# Minibinder mutations against a rice HPt domain

The target is the HPt domain of pseudo histidine-containing phosphotransfer protein 1 from Oryza sativa subsp. japonica.

Target sequence: SPNFVEEVVTLFFKDSGRLMSNIEQALEKYPRDFNRWDTYMQQLKGSCSSIGASRMKNECMSFRDSCGQGNVEGCMRSFQKVKREHAVLRQKLESY

Starting minibinder: NNLTREEIDDIISKLSEIALKLEADLSLGKEAYEKVYDLAKKYGLDEKKVEEKRNNPDQLIKIIWYLVLKLRQQ

Structure prediction before any mutation:
Amino acid sequence: SPNFVEEVVTLFFKDSGRLMSNIEQALEKYPRDFNRWDTYMQQLKGSCSSIGASRMKNECMSFRDSCGQGNVEGCMRSFQKVKREHAVLRQKLESY
Amino acid sequence: NNLTREEIDDIISKLSEIALKLEADLSLGKEAYEKVYDLAKKYGLDEKKVEEKRNNPDQLIKIIWYLVLKLRQQ
């Protein structure tokens, strides 16, 4: 129903904003703590699934791949792309 | 309705694990549904919305993550 979709979208942006802030802080506070970074990113990837945000979800997956490889630069690059896709998604959904 | 933070975190962990397994293998839909429905019914987590997606694993995944989002708001 339209009310349910609106609820899910609202919950998604509140949850993803919090998760992205947590990831950003973790990247600064706990350098090279790939397990900690990955734990937060797993949840953000899950949040993307709730609304079918495939482009953002793919960037979350790339981040997790970089974590598994111990690739700090890859993690940082993927996180920037996650933030870009999040902003694009917000603009797209808010214009409706 | 008066779940402790520890109980909420435990439910989130269980739901997340179910969703991740189902995302990796959609043939697990019936098993995933039963586990999610049992948790939803036990803790009053919109079990009717879960039941509506009983036969659609892709939609069940979406509902599971919706429950997780909602619980994190608690």
């Amino acid at each position: 129903s339209p009310n349910f979709v609106e609820e899910v979208v609202t919950l998604f942006f509140k949850d993803s904003g919090r998760l992205m802030s947590n990831i950003e802080q973790a990247l600064e506070k706990y350098p090279r703590d790939f397990n900690r970074w990955d734990t937060y990113m797993q949840q953000l990837k899950g949040s993307c699934s709730s609304i079918g945000a495939s482009r953002m979800k793919n960037e979350c997956m790339s981040f997790r791949d970089s974590c598994g490889q111990g690739n700090v630069e890859g993690c940082m690059r993927s996180f920037q792309k996650v933030k870009r896709e999040h902003a694009v998604l917000r603009q797209k959904l808010e214009s409706y | 309705n008066n779940l402790t933070r520890e109980e909420i975190d435990d439910i989130i962990s269980k739901l997340s694990e179910i969703a991740l397994k189902l995302e990796a293998d959609l043939s697990l839909g019936k098993e995933a549904y039963e586990k999610v429905y049992d948790l939803a019914k036990k803790y009053g987590l919109d079990e009717k919305k879960v039941e509506e997606k009983r036969n659609n694993p892709d939609q069940l995944i979406k509902i599971i993550w919706y429950l997780v989002l909602k619980l994190r708001q608690q």

All structures and binding effects described here are computed predictions, not measurements.

## 1. E23A

Glu23, in binder helix 1, hydrogen-bonds to target Ser49 and forms a salt bridge with target Lys57. The alanine mutant is predicted to bind far worse than its parent, the best design so far, and is dropped. It has no reliable pose, probably because a methyl group can replace neither polar interaction.

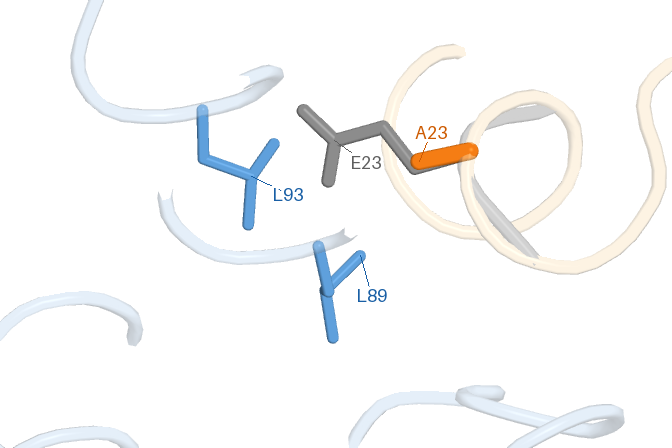
E23A near target Leu89 and Leu93, with the parent overlaid on the mutant's pose (old side chain gray, new orange, target residues blue). Dashes in these pictures mark polar contacts in a single prediction; the text counts only contacts that most of the models share.

## 2. L20N

Leu20, also in binder helix 1, rests against target Gln42. With asparagine here, the design is predicted to bind better and becomes the parent. Asn20 only grazes target Gln42 and Lys45, while binder Glu23 gains a salt bridge to Lys45. This polar patch may prefer a side chain carrying a polar group.

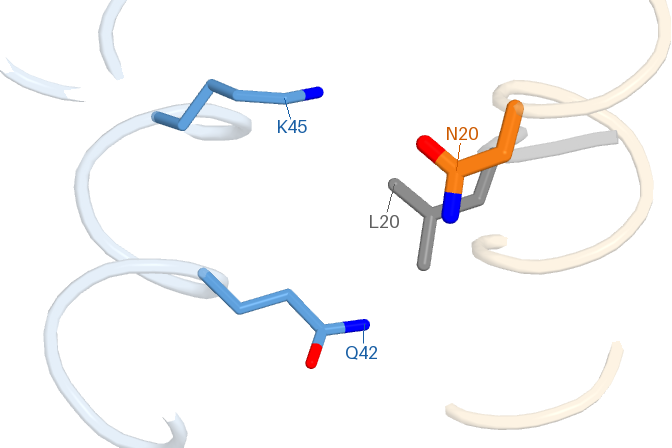
L20N beside target Gln42 and Lys45.

## 3. K49R

In binder helix 3, Lys49 lies against target Phe4. The arginine mutant is predicted to bind about as well, so lysine stays. Arg49 keeps the contact, suggesting that either side chain's hydrocarbon stem can cover the ring.

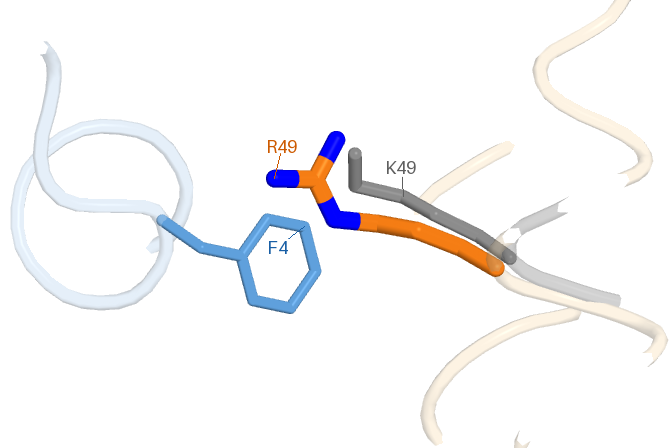
K49R with target Phe4.

## 4. L69K

Leu69, in binder helix 4, sits against target Leu11, Asp15 and Ser47. The lysine version is predicted to bind far worse and is discarded. It cannot be placed on the target with confidence. Burying a charge beside Leu11 likely costs more than pairing with Asp15 could repay.

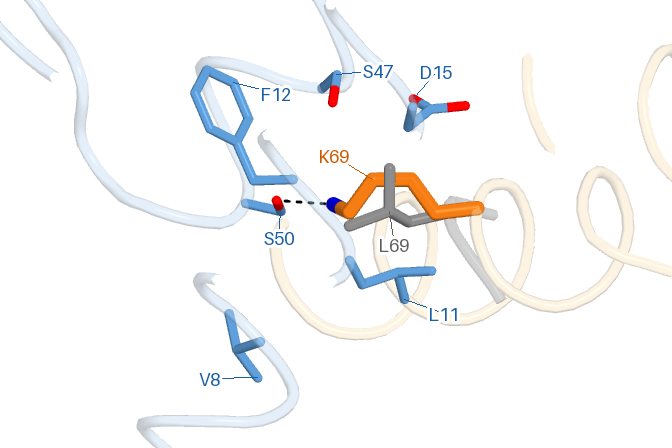
L69K among target Val8, Leu11, Phe12, Asp15, Ser47 and Ser50.

## 5. K70F

The binder's next residue, Lys70, forms a salt bridge with target Glu7 and leans on target Leu11. With phenylalanine, the design is predicted to bind worse, and the parent stands. Phe70 hardly reaches either partner, so the ring appears to give up the charge pairing without adding useful packing.

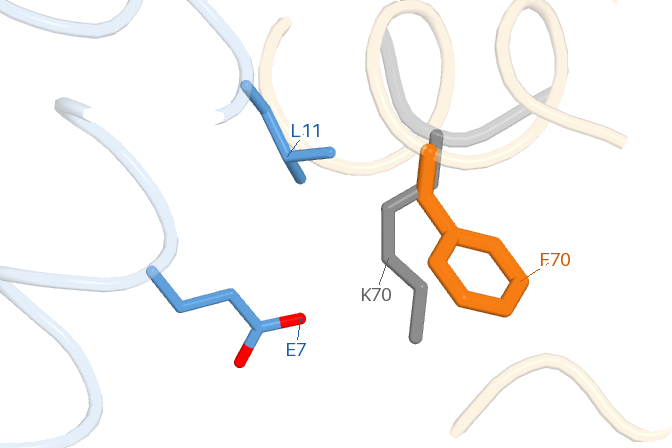
K70F next to target Glu7 and Leu11.

## 6. Q73K

Near the end of binder helix 4, Gln73 contacts target Leu11 and Lys14. The lysine mutant is predicted to bind better and is carried forward. Lys73 keeps only the Leu11 contact, which leaves the gain unexplained.

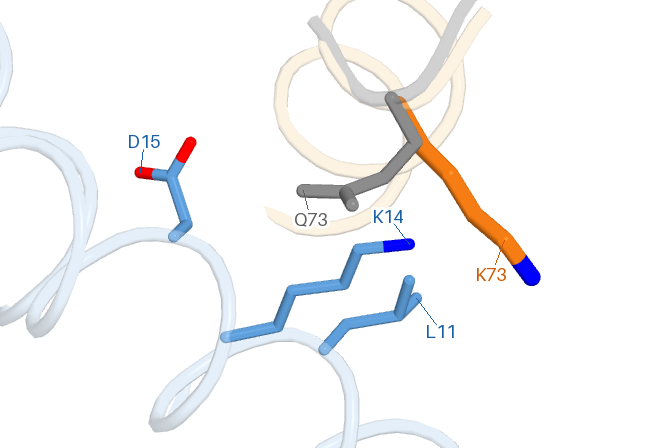
Q73K with target Leu11, Lys14 and Asp15.

## 7. W65R

Trp65, in binder helix 4, covers target Gly46, Ser49 and Ser50. Arginine gives a mutant that is predicted to bind far worse and is not kept. Arg65 touches only Gly46 and Ser50. Binder Leu69 trades target Ser50 for Phe12, and binder Lys70 picks up target Leu11, but binder Ile63 leaves target Phe4 and binder Arg72 loses its hydrogen bond to the backbone of target Gln43. A flexible, charged chain probably covers these small residues less well than a broad ring.

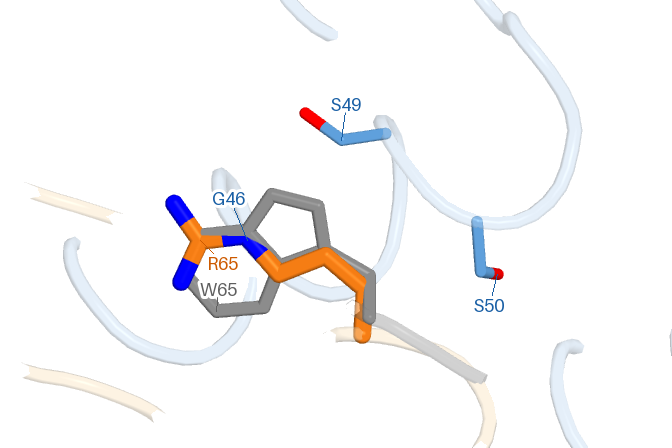
W65R over target Gly46, Ser49 and Ser50.

## 8. W65Q

Glutamine now replaces binder Trp65 over the same glycine and serines. This mutant is predicted to bind worse, so tryptophan remains. Gln65 reaches all three, yet hydrogen bonds disappear between binder Glu23 and target Ser49, and between binder Arg72 and the target's Gln43 backbone. The indole may help seat the surrounding interface.

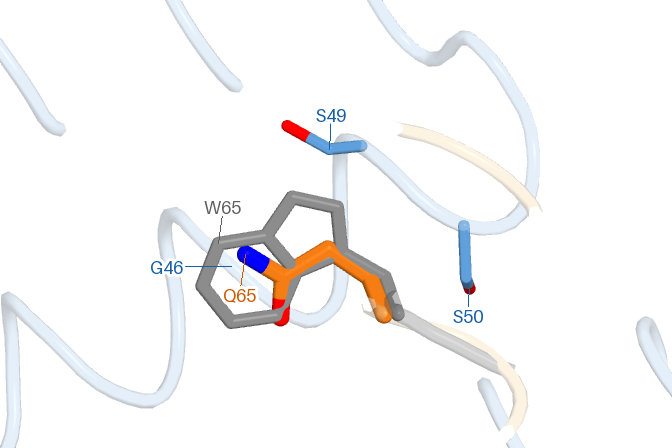
W65Q with target Gly46, Ser49 and Ser50.

## 9. K73A

Binder Lys73, which touches target Leu11, is shortened to alanine. The result is predicted to bind better and takes over as parent. Ala73 merely brushes target Leu11 and Lys14, while binder Leu69 gains contact with target Phe12. A long side chain seems unnecessary here, and alanine's preference for helices may help.

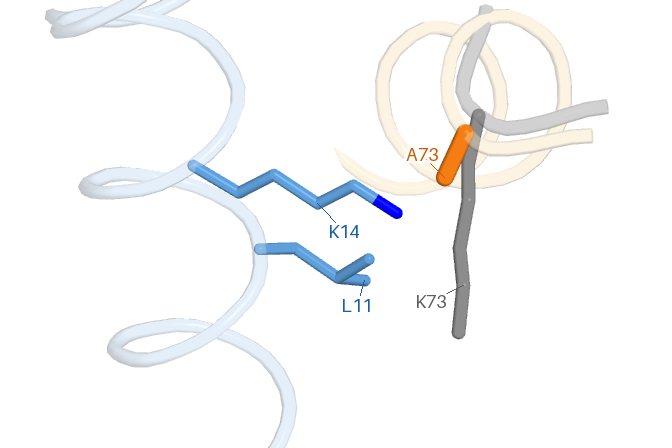
K73A beside target Leu11 and Lys14.

## 10. K62M

Lys62, in binder helix 4, makes only glancing contact with target Ser49, Ser50 and the loop residue Gly52. The methionine mutant is predicted to bind slightly better and becomes the parent. Met62 settles against target Ile51, a nonpolar pairing that plausibly explains the small gain.

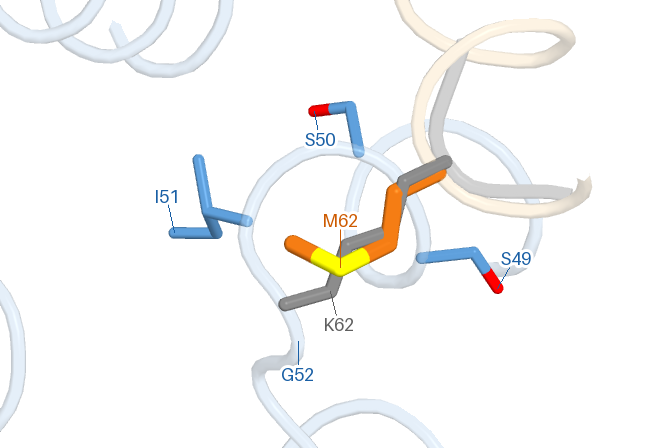
K62M near target Ser49, Ser50, Ile51 and Gly52.

## 11. W65Y

Tyrosine takes the place of binder Trp65 on target Gly46, Ser49 and Ser50. The design is predicted to bind far worse and is set aside. Tyr65 touches the same residues, and binder Lys70 gains a salt bridge to target Glu7, but binder Arg72 loses its bond to the target's Gln43 backbone. Ring shape may matter, though the contacts do not explain so large a drop.

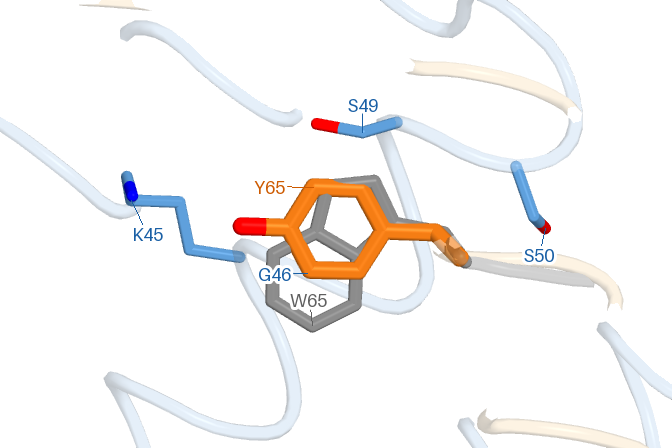
W65Y with target Lys45, Gly46, Ser49 and Ser50.

## 12. L69E

Binder Leu69 now nestles among target Leu11, Phe12, Asp15, Ser47 and Ser50. With glutamate there, the mutant is predicted to bind far worse and is rejected. The binder adopts a different pose, with Glu69 touching target Met76, forming a salt bridge with target Arg77 and approaching the like charge of target Glu73. The original pocket probably cannot accommodate a buried charge.

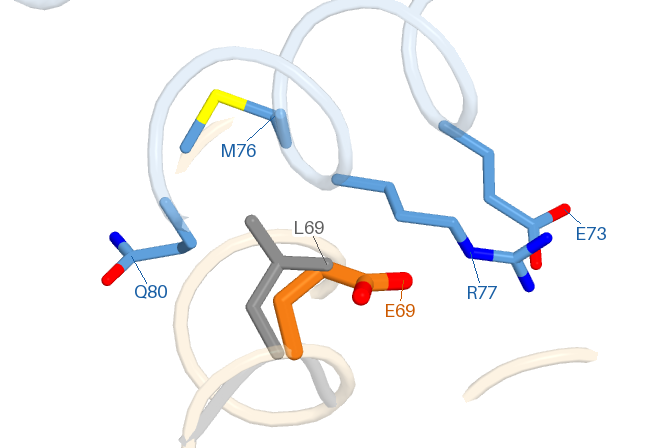
L69E near target Glu73, Met76, Arg77 and Gln80, with the parent overlaid on the mutant's pose.

## 13. K49I

Binder Lys49, still against target Phe4, becomes isoleucine. Predicted binding is essentially unchanged, and the parent is retained. Ile49 also meets Phe4, and binder Lys70 pairs with target Glu7. The Phe4 contact apparently needs no charge.

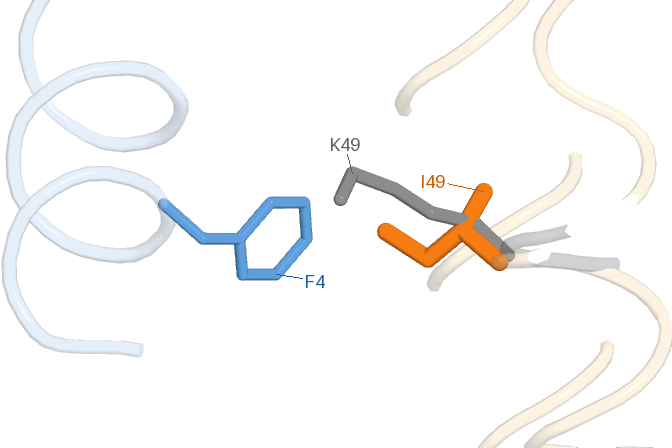
K49I beside target Phe4.

## 14. N20Y

Binder Asn20 sits at the edge of target Gln42 and Lys45. The tyrosine mutant is predicted to bind much like the parent, which stays. Tyr20 lies against Gln42 and hydrogen-bonds to it, and binder Lys70 pairs with target Glu7, while binder Ile63 loses target Phe4. These gains and losses may cancel.

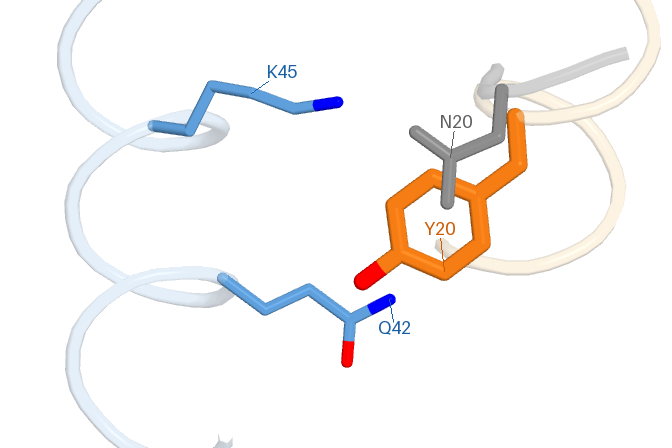
N20Y with target Gln42 and Lys45.

## 15. W65H

Histidine replaces binder Trp65 above target Gly46, Ser49 and Ser50. This version is predicted to bind worse and goes no further. His65 keeps those contacts and hydrogen-bonds to the Gly46 backbone, and binder Lys70 pairs with target Glu7. However, binder Glu23 loses its bond to Ser49, and binder Ile63 leaves target Phe4. The smaller ring seems to support neighboring contacts less well.

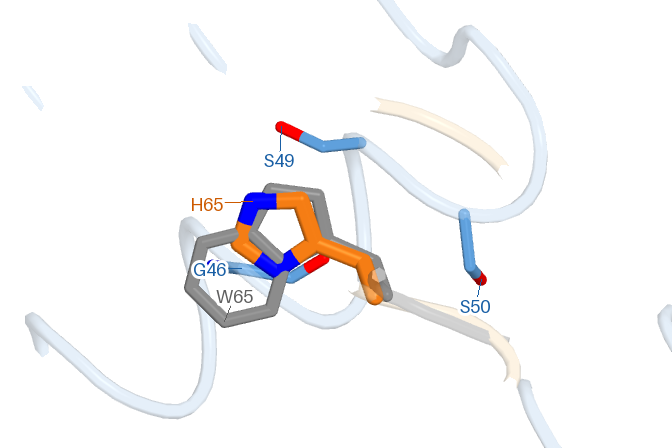
W65H above target Gly46, Ser49 and Ser50.

## 16. R72D

Arg72, in binder helix 4, forms a salt bridge with target Asp15 and a hydrogen bond to the target's Gln43 backbone, close to the like charge of target Arg18. The aspartate mutant is predicted to bind worse and is dropped. It takes another pose, in which Asp72 pairs with target Arg77. Repulsion from Asp15 likely disfavors the original placement.

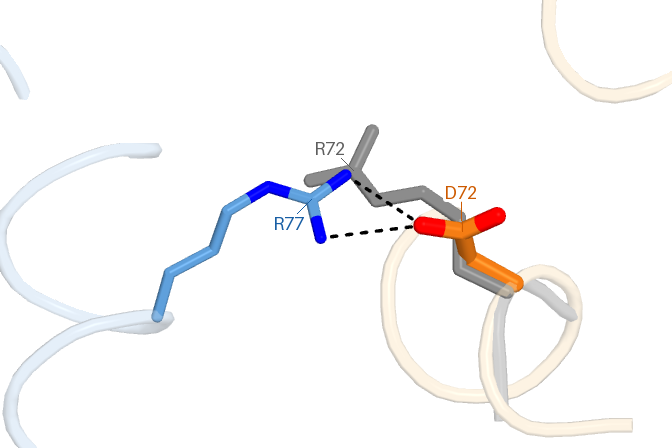
R72D beside target Arg77, with the parent overlaid on the mutant's pose.

## 17. W65K

Binder Trp65, spanning target Gly46, Ser49 and Ser50, changes to lysine. The mutant is predicted to bind far worse, leaving the parent in place. No dependable pose emerges. As with arginine, a slender cation is probably a poor substitute for the flat indole.

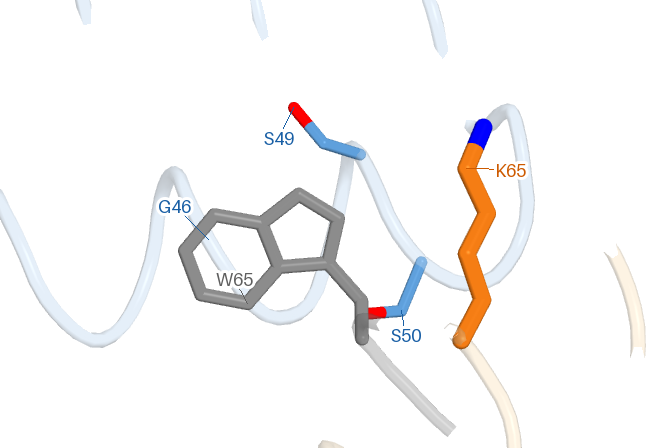
W65K near target Gly46, Ser49 and Ser50.

## 18. Y66Q

Tyr66, in binder helix 4, contacts target Phe4, Glu7, Val8 and Leu11 and hydrogen-bonds to Glu7. With glutamine, the design is predicted to bind worse and is not adopted. Gln66 keeps Phe4 and Val8 and bonds to the backbone of target Ser50. Binder Met62 shifts from target Ile51 to Ser50, and binder Lys70 pairs with Glu7, while binder Glu23 loses its bond to target Ser49 and binder Ile63 leaves Phe4. The new polar contacts apparently cannot replace the ring's packing.

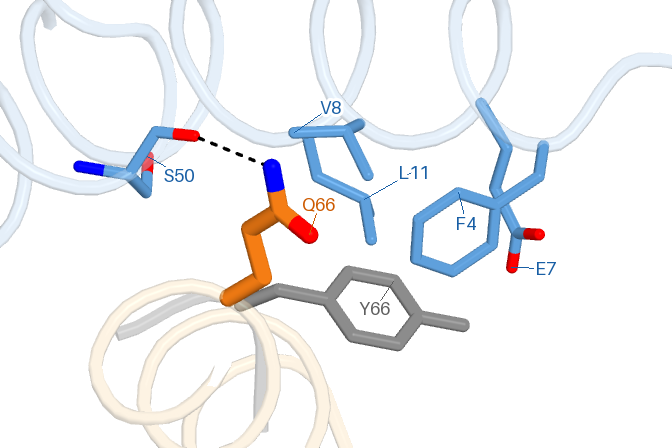
Y66Q among target Phe4, Glu7, Val8, Leu11 and Ser50.

## 19. L69N

Asparagine replaces binder Leu69 in the pocket of target Leu11, Phe12, Asp15, Ser47 and Ser50. The mutant is predicted to bind worse, so leucine stays. Asn69 hydrogen-bonds to both serines but loses Leu11 and Phe12. Binder Lys70 and Ala73 gain contacts with target Glu7 and Lys14 respectively, while binder Arg72 loses its bond to target Gln43. Nonpolar packing seems worth more here than hydrogen bonds.

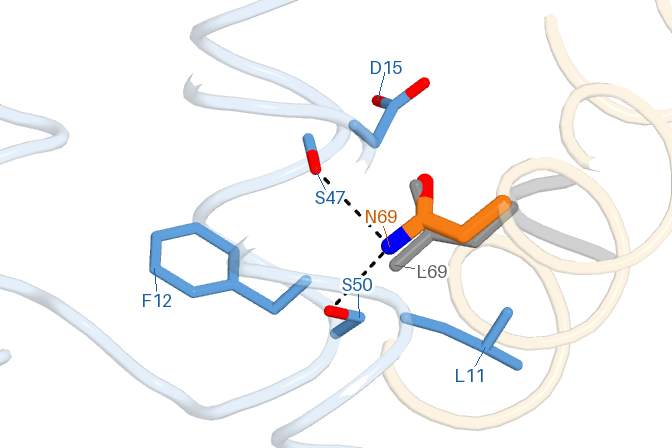
L69N among target Leu11, Phe12, Asp15, Ser47 and Ser50.

## Final design

The best design carries L20N/K62M/Q73A. It is predicted to bind far better than the start, with a confidently modelled interface.

Final sequence: NNLTREEIDDIISKLSEIANKLEADLSLGKEAYEKVYDLAKKYGLDEKKVEEKRNNPDQLIMIIWYLVLKLRAQ

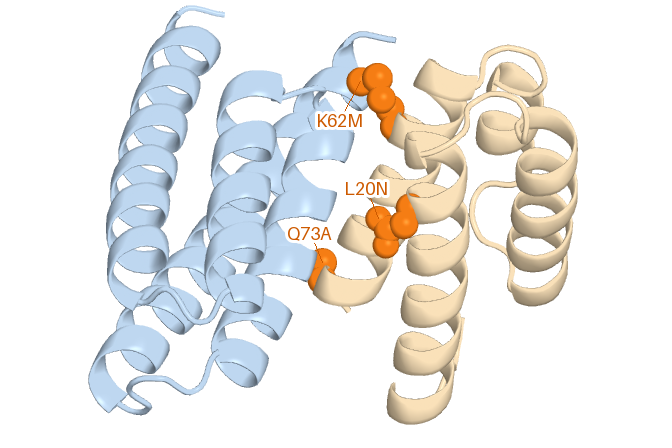
The final complex, with the target pale blue, the binder pale orange and the side chains changed by L20N/K62M/Q73A as orange spheres.

## What this target wants from a binder

The predictions favor a nonpolar core on binder helix 4: tryptophan at 65 over target Gly46, Ser49 and Ser50, tyrosine at 66 against target Phe4, Val8 and Leu11, and leucine at 69 against target Leu11 and Phe12. Around it they favor complementary charges, with binder Glu23 facing target Lys57, binder Arg72 facing target Asp15, and binder Lys70 lying on target Leu11 near Glu7, although that last salt bridge comes and goes.

At the binder's edges, they favor asparagine or tyrosine over leucine at 20, alanine at 73 and, slightly, methionine at 62. Position 49 accepts lysine, arginine or isoleucine. The changes to avoid, on these predictions, are charged or polar residues at 69, replacement of Trp65 even by tyrosine or histidine, loss of the ring at 66, and removal or reversal of the charges at 23, 70 and 72.